Nanobody substitutions against a Y4mF family antitoxin

An aspartate on a helix is the landmark of this site, with an isoleucine next to it and other acidic side chains close by. The target is a type II toxin-antitoxin system Y4mF family antitoxin from Bacteroidota, and the binder is a 126-residue nanobody. Nothing here was measured in an experiment: structures and binding effects alike are computed predictions.

Target sequence: MDKKALGNSIRERRKFLKITQEDLADIAEVSERTLRSIEKGEANPELDSLLKICEVLGMSIDINVIK

Starting nanobody: QVQLVETGGGLVQPGGSLRLSCTASGFTGVILAMRWVRQAPGKGLEWLSGILWRSGTETYADSVKGRFTISRDNAKNTLYLQMNSLQPDDTAVYFCAAHGLLIDPITGYPRLRIYWGQGTQVTVSS

A model of the two together, with the target as the first chain:
């Protein structure tokens, strides 16, 4: 999964929940600018920012061994 | 119906401590995050601290970092704020707030809601 695919997944989940970028950024305690850049796939975010956003959206990040 | 009930406010001398509690009830979905804010006389709302409910990840405003500690007990749906080294400028009404995803019973969709407690008065005075 690349940054654009990850960003799109976050955006689509947020839209499904009918949460604005402003509300999500506020709850997750990240900047709205950071959230926008993550959704566009243009960010290299701190892991903590990504984890906080995913938790609010009810998403998990899984790490798997490539076969 | 969702209710947030704050307790633990009162009168305390400068340098003293108080522990606030906020118990949440009536949620039909999930709590995402809870936070503490305050409103001093004649001022607007000031965010103090927040916690993500599942992980327990804490955030703090610079004005209270090192003096206030947020915590929660998931089993009791209770949020805490330990306030140390209180000064007269900490005098305010303290509110807890909860961000929840609750299922709208009419549409069946999850909805983000913000719920507020009634507030508890903290007065720091000699």
């Amino acid at each position: 999964m690349d940054k654009k695919a990850l960003g799109n997944s976050i955006r689509e989940r947020r839209k499904f929940l009918k949460i604005t970028q402003e509300d999500l950024a506020d709850i997750a305690e990240v900047s709205e600018r950071t959230l926008r850049s993550i959704e566009k796939g243009e960010a290299n975010p701190e892991l903590d920012s990504l984890l906080k956003i995913c938790e609010v959206l009810g998403m998990s990040i899984d790490i798997n061994v490539i076969k | 119906q969702v209710q947030l009930v704050e307790t633990g406010g009162g009168l305390v001398q400068p340098g003293g401590s108080l522990r606030l509690s906020c118990t949440a009830s009536g949620f039909t979905g999930v709590i995402l995050a809870m936070r503490w804010v305050r409103q001093a006389p004649g001022k607007g709302l000031e965010w103090l601290s927040g916690i993500l409910w599942r992980s327990g990840t804490e955030t703090y405003a610079d004005s209270v970092k090192g003096r206030f500690t947020i915590s929660r007990d998931n089993a009791k749906n209770t949020l805490y704020l330990q306030m140390n080294s209180l000064q007269p400028d900490d005098t305010a009404v303290y509110f807890c707030a909860a961000h929840g995803l609750l299922i709208d019973p009419i549409t069946g969709y999850p909805r983000l809601r913000i719920y507020w407690g009634q507030g508890t008065q903290v007065t720091v005075s000699s």

Numbering runs sequentially along each chain and follows no antibody scheme. The aspartate is target D26, which shares its helical surface with D23 and I27. Target L17, K52, E55 and V56 are also helical, while K18, I19 and E29 lie in loops. In the starting model, the nanobody's CDR1 met target D26 and E29, CDR2 lay against E29, K52 and E55, and CDR3 covered L17, I19, D23 and I27. Every substitution below was in the nanobody, and each candidate was built on the running best and compared with it.

1. R54K, in CDR2, left predicted binding about the same. The arginine had used its backbone to hydrogen bond with target E55, and the lysine kept that bond while also resting against E55. One long, positive side chain apparently served as well as another beside this glutamate. The starting design remained the running best.

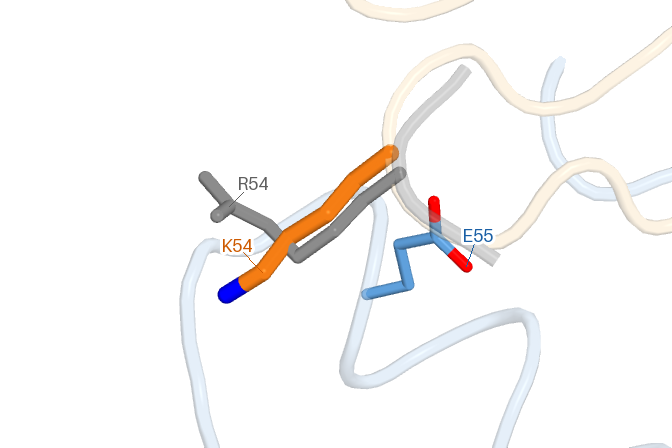
R54K beside target E55, with the old side chain in gray, the new one in orange and the target's residues in blue. Throughout, dashed lines are the polar contacts of just the one model drawn; a bond that most other predictions lack is treated as absent in the text.

2. R54G came out behind in the prediction and was dropped. The glycine variant could not be placed with confidence, so the fate of the backbone hydrogen bond to target E55 was unknown. Since lysine had been tolerated, a plausible reading is that the loop benefited from a positive side chain here, or that glycine made it too flexible.

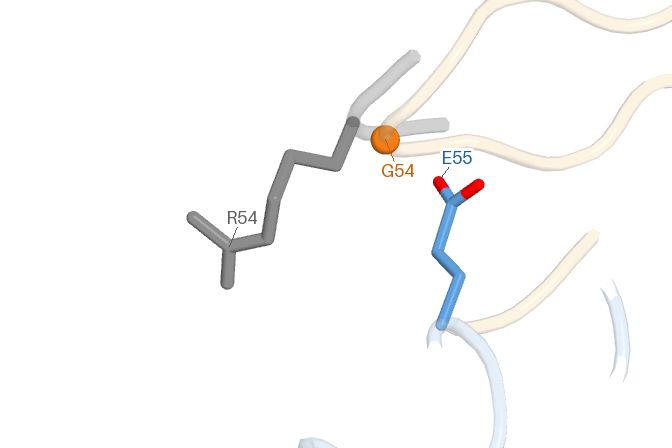
R54G, shown with target E55.

3. R35T/T59D was disfavored by the calculation. Nanobody R35, in CDR1, had formed salt bridges with target D26 and E29 and a hydrogen bond to the D26 backbone, while T59, in CDR2, had lain against target E29. Neither replacement had a reliable modelled position. Removing a positive charge and adding a negative one probably suited this acidic patch poorly, though the effects could not be separated. Neither was kept.

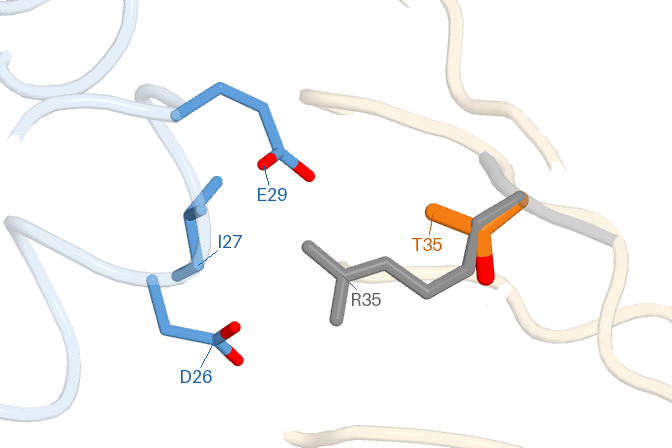
R35T laid onto the earlier design's pose, with target D26, I27 and E29.

4. E58A/H99Y was predicted to bind more tightly and became the running best. Position 58, in CDR2, had no lasting contact with the target as either glutamate or alanine. In CDR3, H99 had leaned on target I27, and the tyrosine kept that contact while adding a hydrogen bond to target D26. Tyrosine suits such a boundary, offering a ring to the isoleucine and a hydroxyl to the aspartate. That was the visible change, but shedding a negative charge near an acidic surface might also have helped, so the credit belongs to the pair.

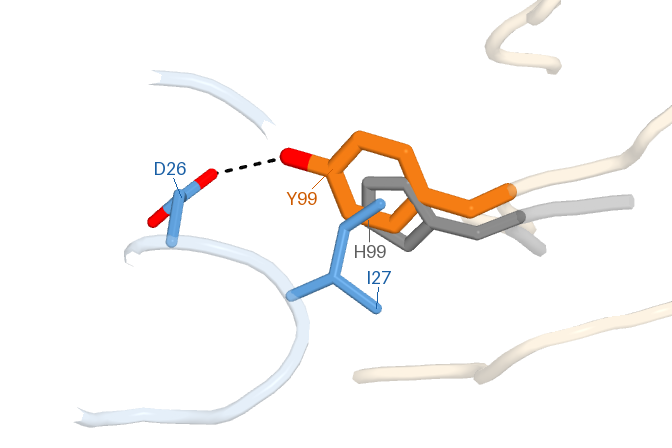
H99Y with target D26 and I27.

5. With R35Y/L52W, predicted binding was far weaker. R35 had supplied the salt bridges to target D26 and E29, and nanobody L52, in CDR2, had sat against target K52 and E55. The model gave no trustworthy arrangement for the new aromatic residues. Lost charge pairing and crowding were both possible causes, and this candidate alone could not tell them apart.

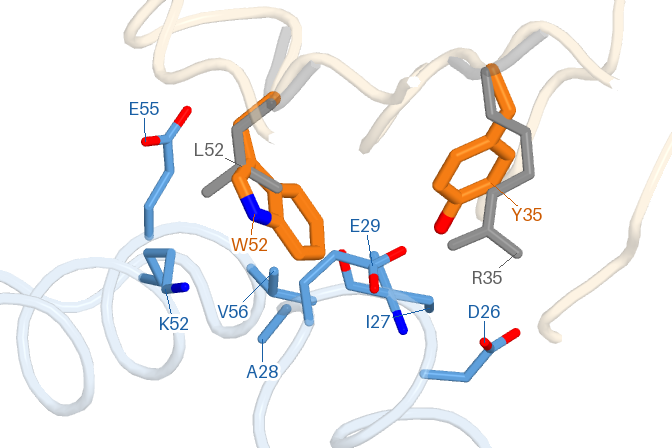
R35Y/L52W laid onto the earlier design's pose, with target D26, I27, A28, E29, K52, E55 and V56.

6. L32V/P110F fell far behind in the prediction. L32, in CDR1, had only grazed target I27 and V56, while P110, in CDR3, had rested on target L17. The variant's placement was too uncertain to read new contacts from it. Phenylalanine adds bulk and gives up proline's backbone restraint, and valine is shorter than leucine and branches nearer the backbone. Either might have reshaped a binding loop, and both were discarded.

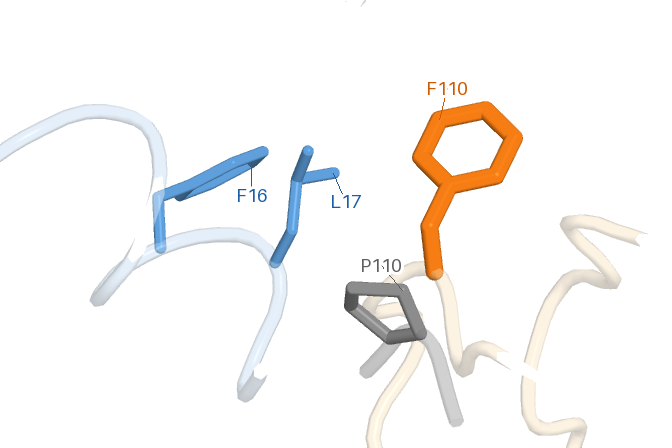
P110F near target F16 and L17.

7. R35Y on its own was far inferior by the score. The arginine's salt bridges to target D26 and E29 and its bond to the D26 backbone gave way to a pose that could not be trusted. This substitution was therefore enough for a large loss without L52W. Tyrosine can donate a hydrogen bond but carries no positive charge, which suggests that these carboxylates needed a cationic partner. The earlier candidate containing R35T fitted that reading too.

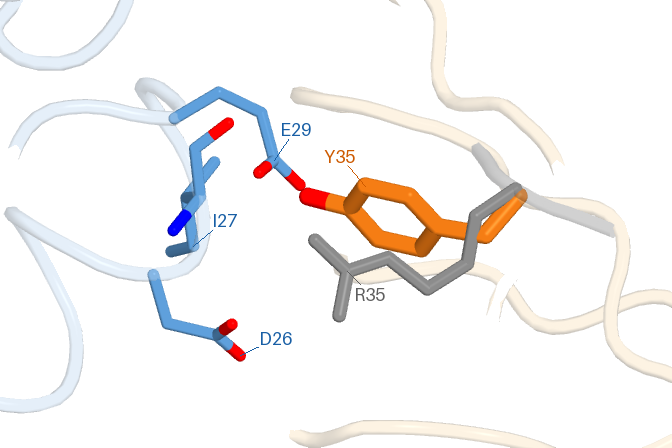
R35Y superimposed on the earlier design's pose, with target D26, I27 and E29.

8. Y109D, in CDR3, came out ahead in the prediction. Tyrosine had lain against target K18, and aspartate did the same, so the contacts alone did not explain the gain. A negative charge near a lysine is a reasonable explanation, although no salt bridge was modelled in this candidate. Y109D joined E58A/H99Y in the running best.

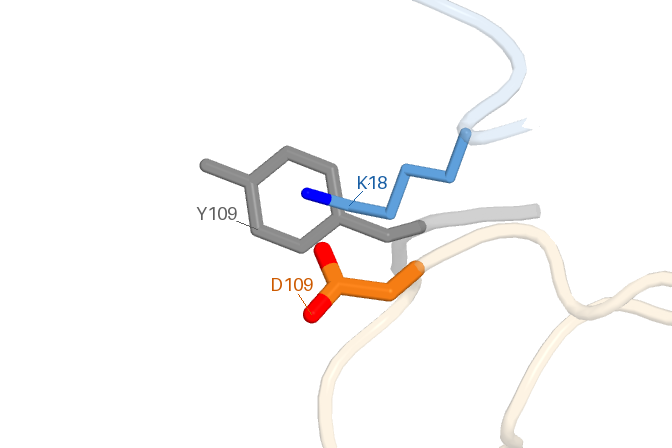
Y109D beside target K18.

9. The calculation strongly disfavored R111P. Neither arginine nor proline held a steady contact with the target from this CDR3 position, so the cause was probably indirect. Proline restricts the backbone and removes an amide hydrogen. Placed between nanobody P110 and L112, which both touched the target, it may have distorted the stretch that presented them.

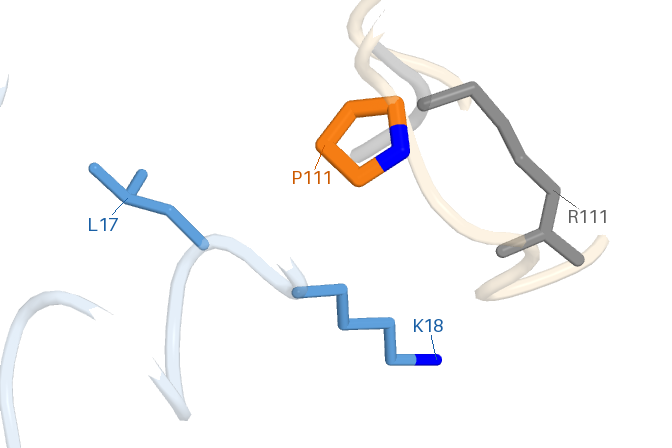
R111P with target L17 and K18.

10. R111M/L112F was predicted to bind more weakly. Position 111 again made no persistent contact. L112, in CDR3, had nestled against target D23 and I27, and phenylalanine touched both and reached I19 as well. The wider contact did not make a better design. The ring may have fitted less comfortably than leucine, or losing the arginine may have cost something, and the pair left that unresolved.

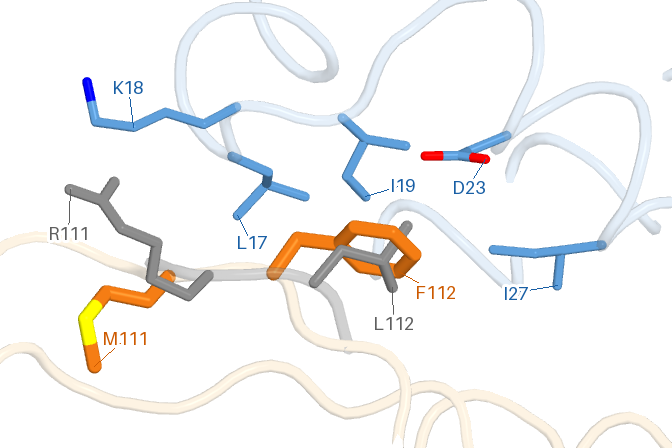
R111M/L112F with target L17, K18, I19, D23 and I27.

11. G100I was superior by the score and was carried into the running best. This CDR3 position had no steady target contact before or after. The visible difference lay further along the loop, where nanobody D109 went from simply touching target K18 to forming a salt bridge with it. Isoleucine allows far fewer backbone conformations than glycine, so it may have settled the loop into a shape that favored the charge pair.

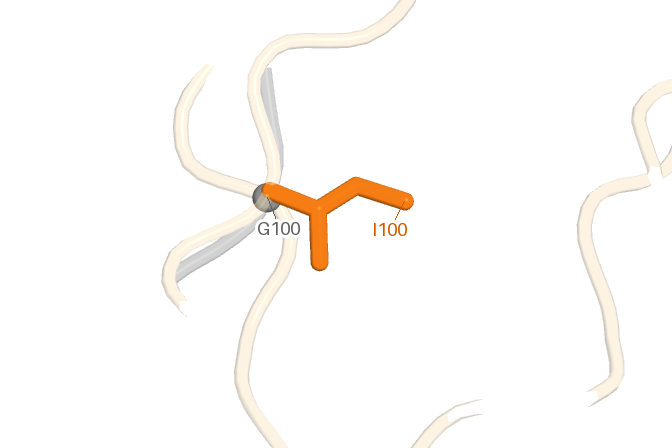
G100I, with no target residue close enough to be drawn.

12. Predicted binding was weaker with D109Y, which restored the starting residue. The aspartate's salt bridge to target K18 disappeared, and the tyrosine found no lasting contact in its place. Aspartate had now been preferred to tyrosine with either glycine or isoleucine at position 100, supporting the idea that its charge complemented the lysine. D109 stayed.

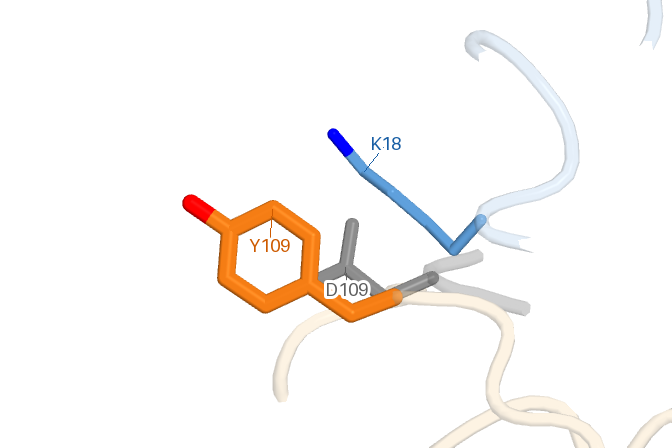
D109Y, shown with target K18.

13. R113K came out about level in the prediction. Neither side chain engaged the target consistently from this part of CDR3. The substitution preserved the charge and much of the length, so there was presumably little to disturb. The running best kept its arginine.

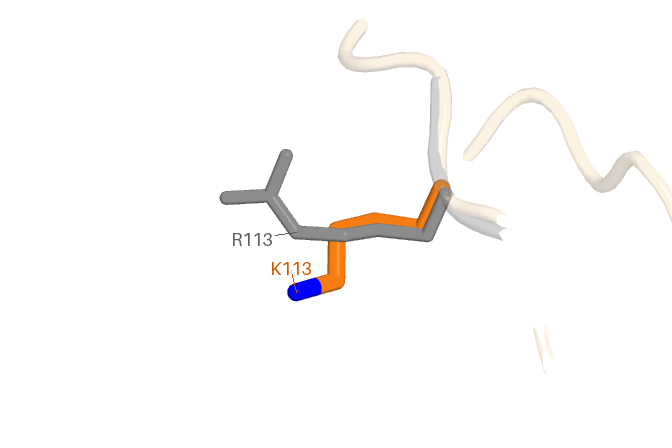
R113K, with no target residue near enough to appear.

14. L52F was inferior by the score. In the running best, this CDR2 leucine lay against target I27, K52 and E55. Phenylalanine kept K52 and E55 and added A28, E29 and V56, but no longer touched I27. Elsewhere, nanobody R35 lost its close packing with target D26, as did nanobody R54 with target E55. The larger ring seems to have spread over more surface at the expense of its neighbors' fit.

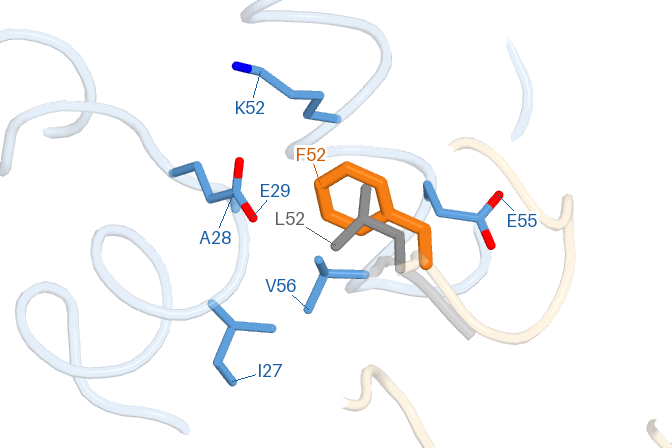
L52F among target I27, A28, E29, K52, E55 and V56.

15. L112G was predicted to bind far more weakly. The leucine had covered target D23 and I27, whereas glycine merely brushed L17 and K18. New contacts appeared elsewhere, with nanobody Y99 on target D23, L101 on target L17 and P110 on target F16. However, nanobody R35 lost its packing with target D26 and its salt bridge to E29, and D109 lost its bridge to target K18. Removing the side chain probably let the interface shift, pulling charge pairs apart on either side.

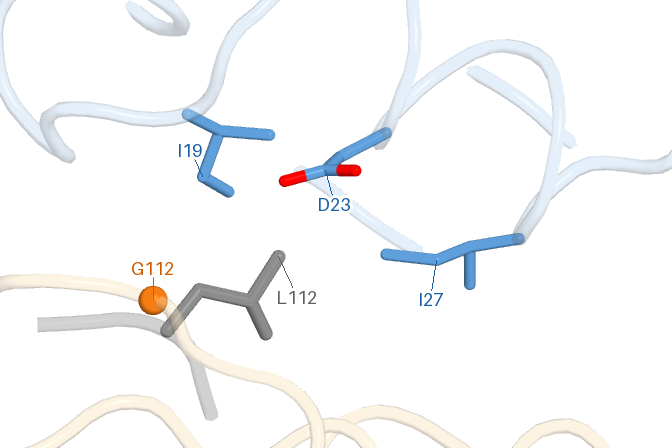
L112G with target I19, D23 and I27.

16. T59H/L112H came out behind in the prediction. T59 had both touched target E29 and hydrogen bonded to it, while H59 lay against target E29 and K52 without that bond. H112 kept contact with target D23, hydrogen bonded to it and reached I19, but gave up the leucine's contact with I27. Nanobody L32 settled onto target I27, R35 lost its packing with target D26, and D109 lost its salt bridge to target K18. The new interactions apparently did not repay these losses, though neither histidine could be blamed alone.

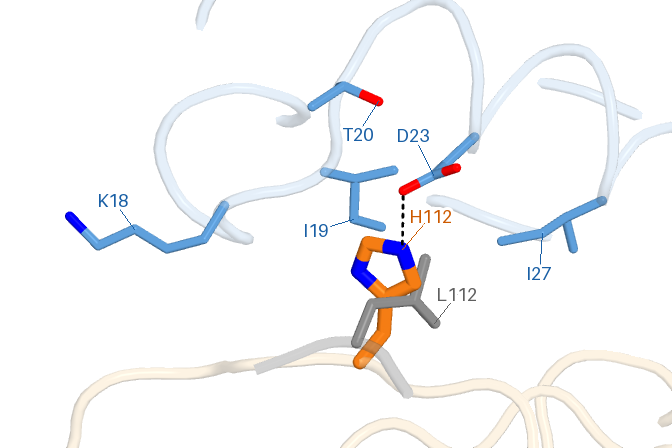
L112H with target K18, I19, T20, D23 and I27.

17. L32F was heavily disfavored by the calculation. The leucine had made only glancing contact with target I19, I27 and V56, and no dependable pose emerged for phenylalanine. Light contact with a hydrophobic patch need not mean there is room to fill. Leucine's particular shape may have mattered here, perhaps in supporting the nanobody's own loops, but the contacts did not settle it.

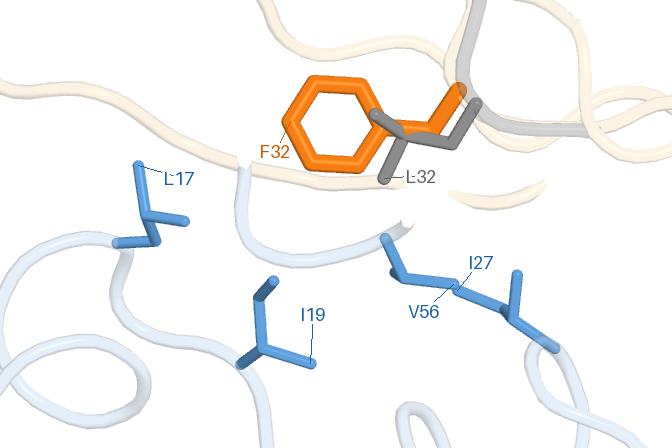
L32F near target L17, I19, I27 and V56.

18. With P110A, predicted binding was weaker. Proline had rested against target L17 and K18, and alanine retained only L17. The proline ring probably provided both a compact contact surface and a restrained backbone next to nanobody D109. That would also fit the earlier candidate containing P110F, although L32V complicated that comparison.

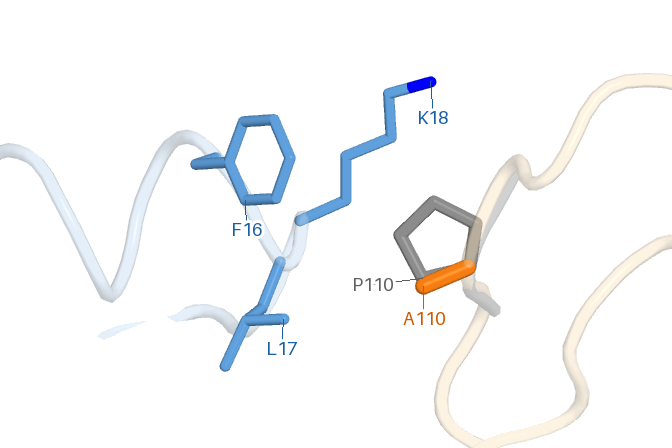
P110A with target F16, L17 and K18.

19. L32R/T57I was far inferior by the score. In place of leucine's faint contacts, R32 lay on target V56 and hydrogen bonded to its backbone, but also brought its positive charge close to target R13. In CDR2, T57 had skimmed target E55, while I57 leaned on target K52. Nanobody P110 gained contact with target F16, but R35 lost its packing with target D26, T59 its hydrogen bond to target E29, and L112 its contact with target D23. Repulsion and a poor fit at position 32 were plausible causes, though T57I was never tested alone.

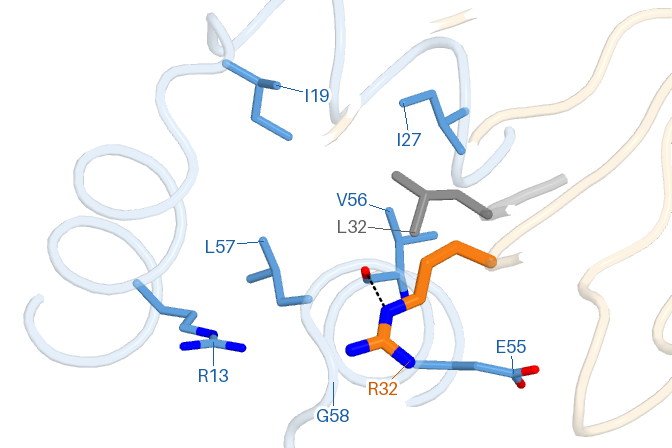
L32R with target R13, I19, I27, E55, V56, L57 and G58.

The best design overall was candidate 11, which carried E58A/H99Y/G100I/Y109D. It came out far ahead of the starting nanobody in the prediction, and its interface was modelled with moderate confidence.

Final nanobody: QVQLVETGGGLVQPGGSLRLSCTASGFTGVILAMRWVRQAPGKGLEWLSGILWRSGTATYADSVKGRFTISRDNAKNTLYLQMNSLQPDDTAVYFCAAYILLIDPITGDPRLRIYWGQGTQVTVSS

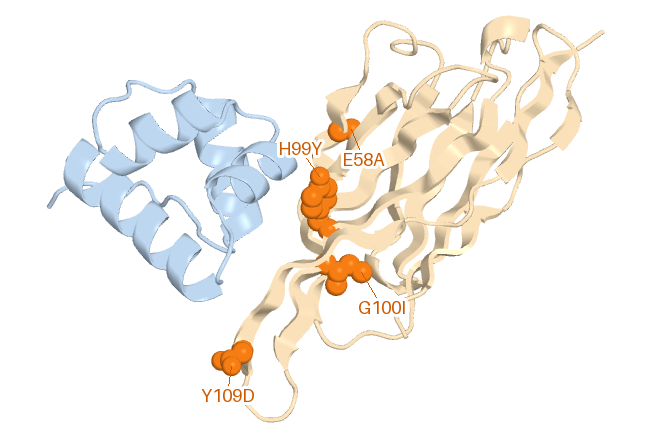
The whole final complex, with the target in pale blue, the nanobody in pale orange and the side chains that differ from the start as orange spheres.

For this target, the predictions favored matched charges around a snug hydrophobic contact. On the acidic side, that meant arginine at nanobody position 35 to pair with target D26 and E29, and, in the best design, threonine at 59 hydrogen bonding to target E29. Tyrosine at 99, favored together with alanine at 58, spanned target D26 and I27. Target E55 was held by hydrogen bonds from nanobody S55 and the backbone of position 54, where arginine or lysine served. Around target L17 and K18, the preference was for aspartate at nanobody position 109 and proline at 110, with isoleucine at 100 probably helping through loop shape.

Leucine was the preferred residue among those tried at nanobody positions 32, 52 and 112, all near target I27. The calculations disfavored candidates that put aromatic rings at those positions, removed the charge at 35, brought an arginine close to target R13, introduced glycine at 54 or 112, or placed proline at 111. Touching more of the target was not enough: the favored designs improved CDR3 while preserving the salt bridges already in place.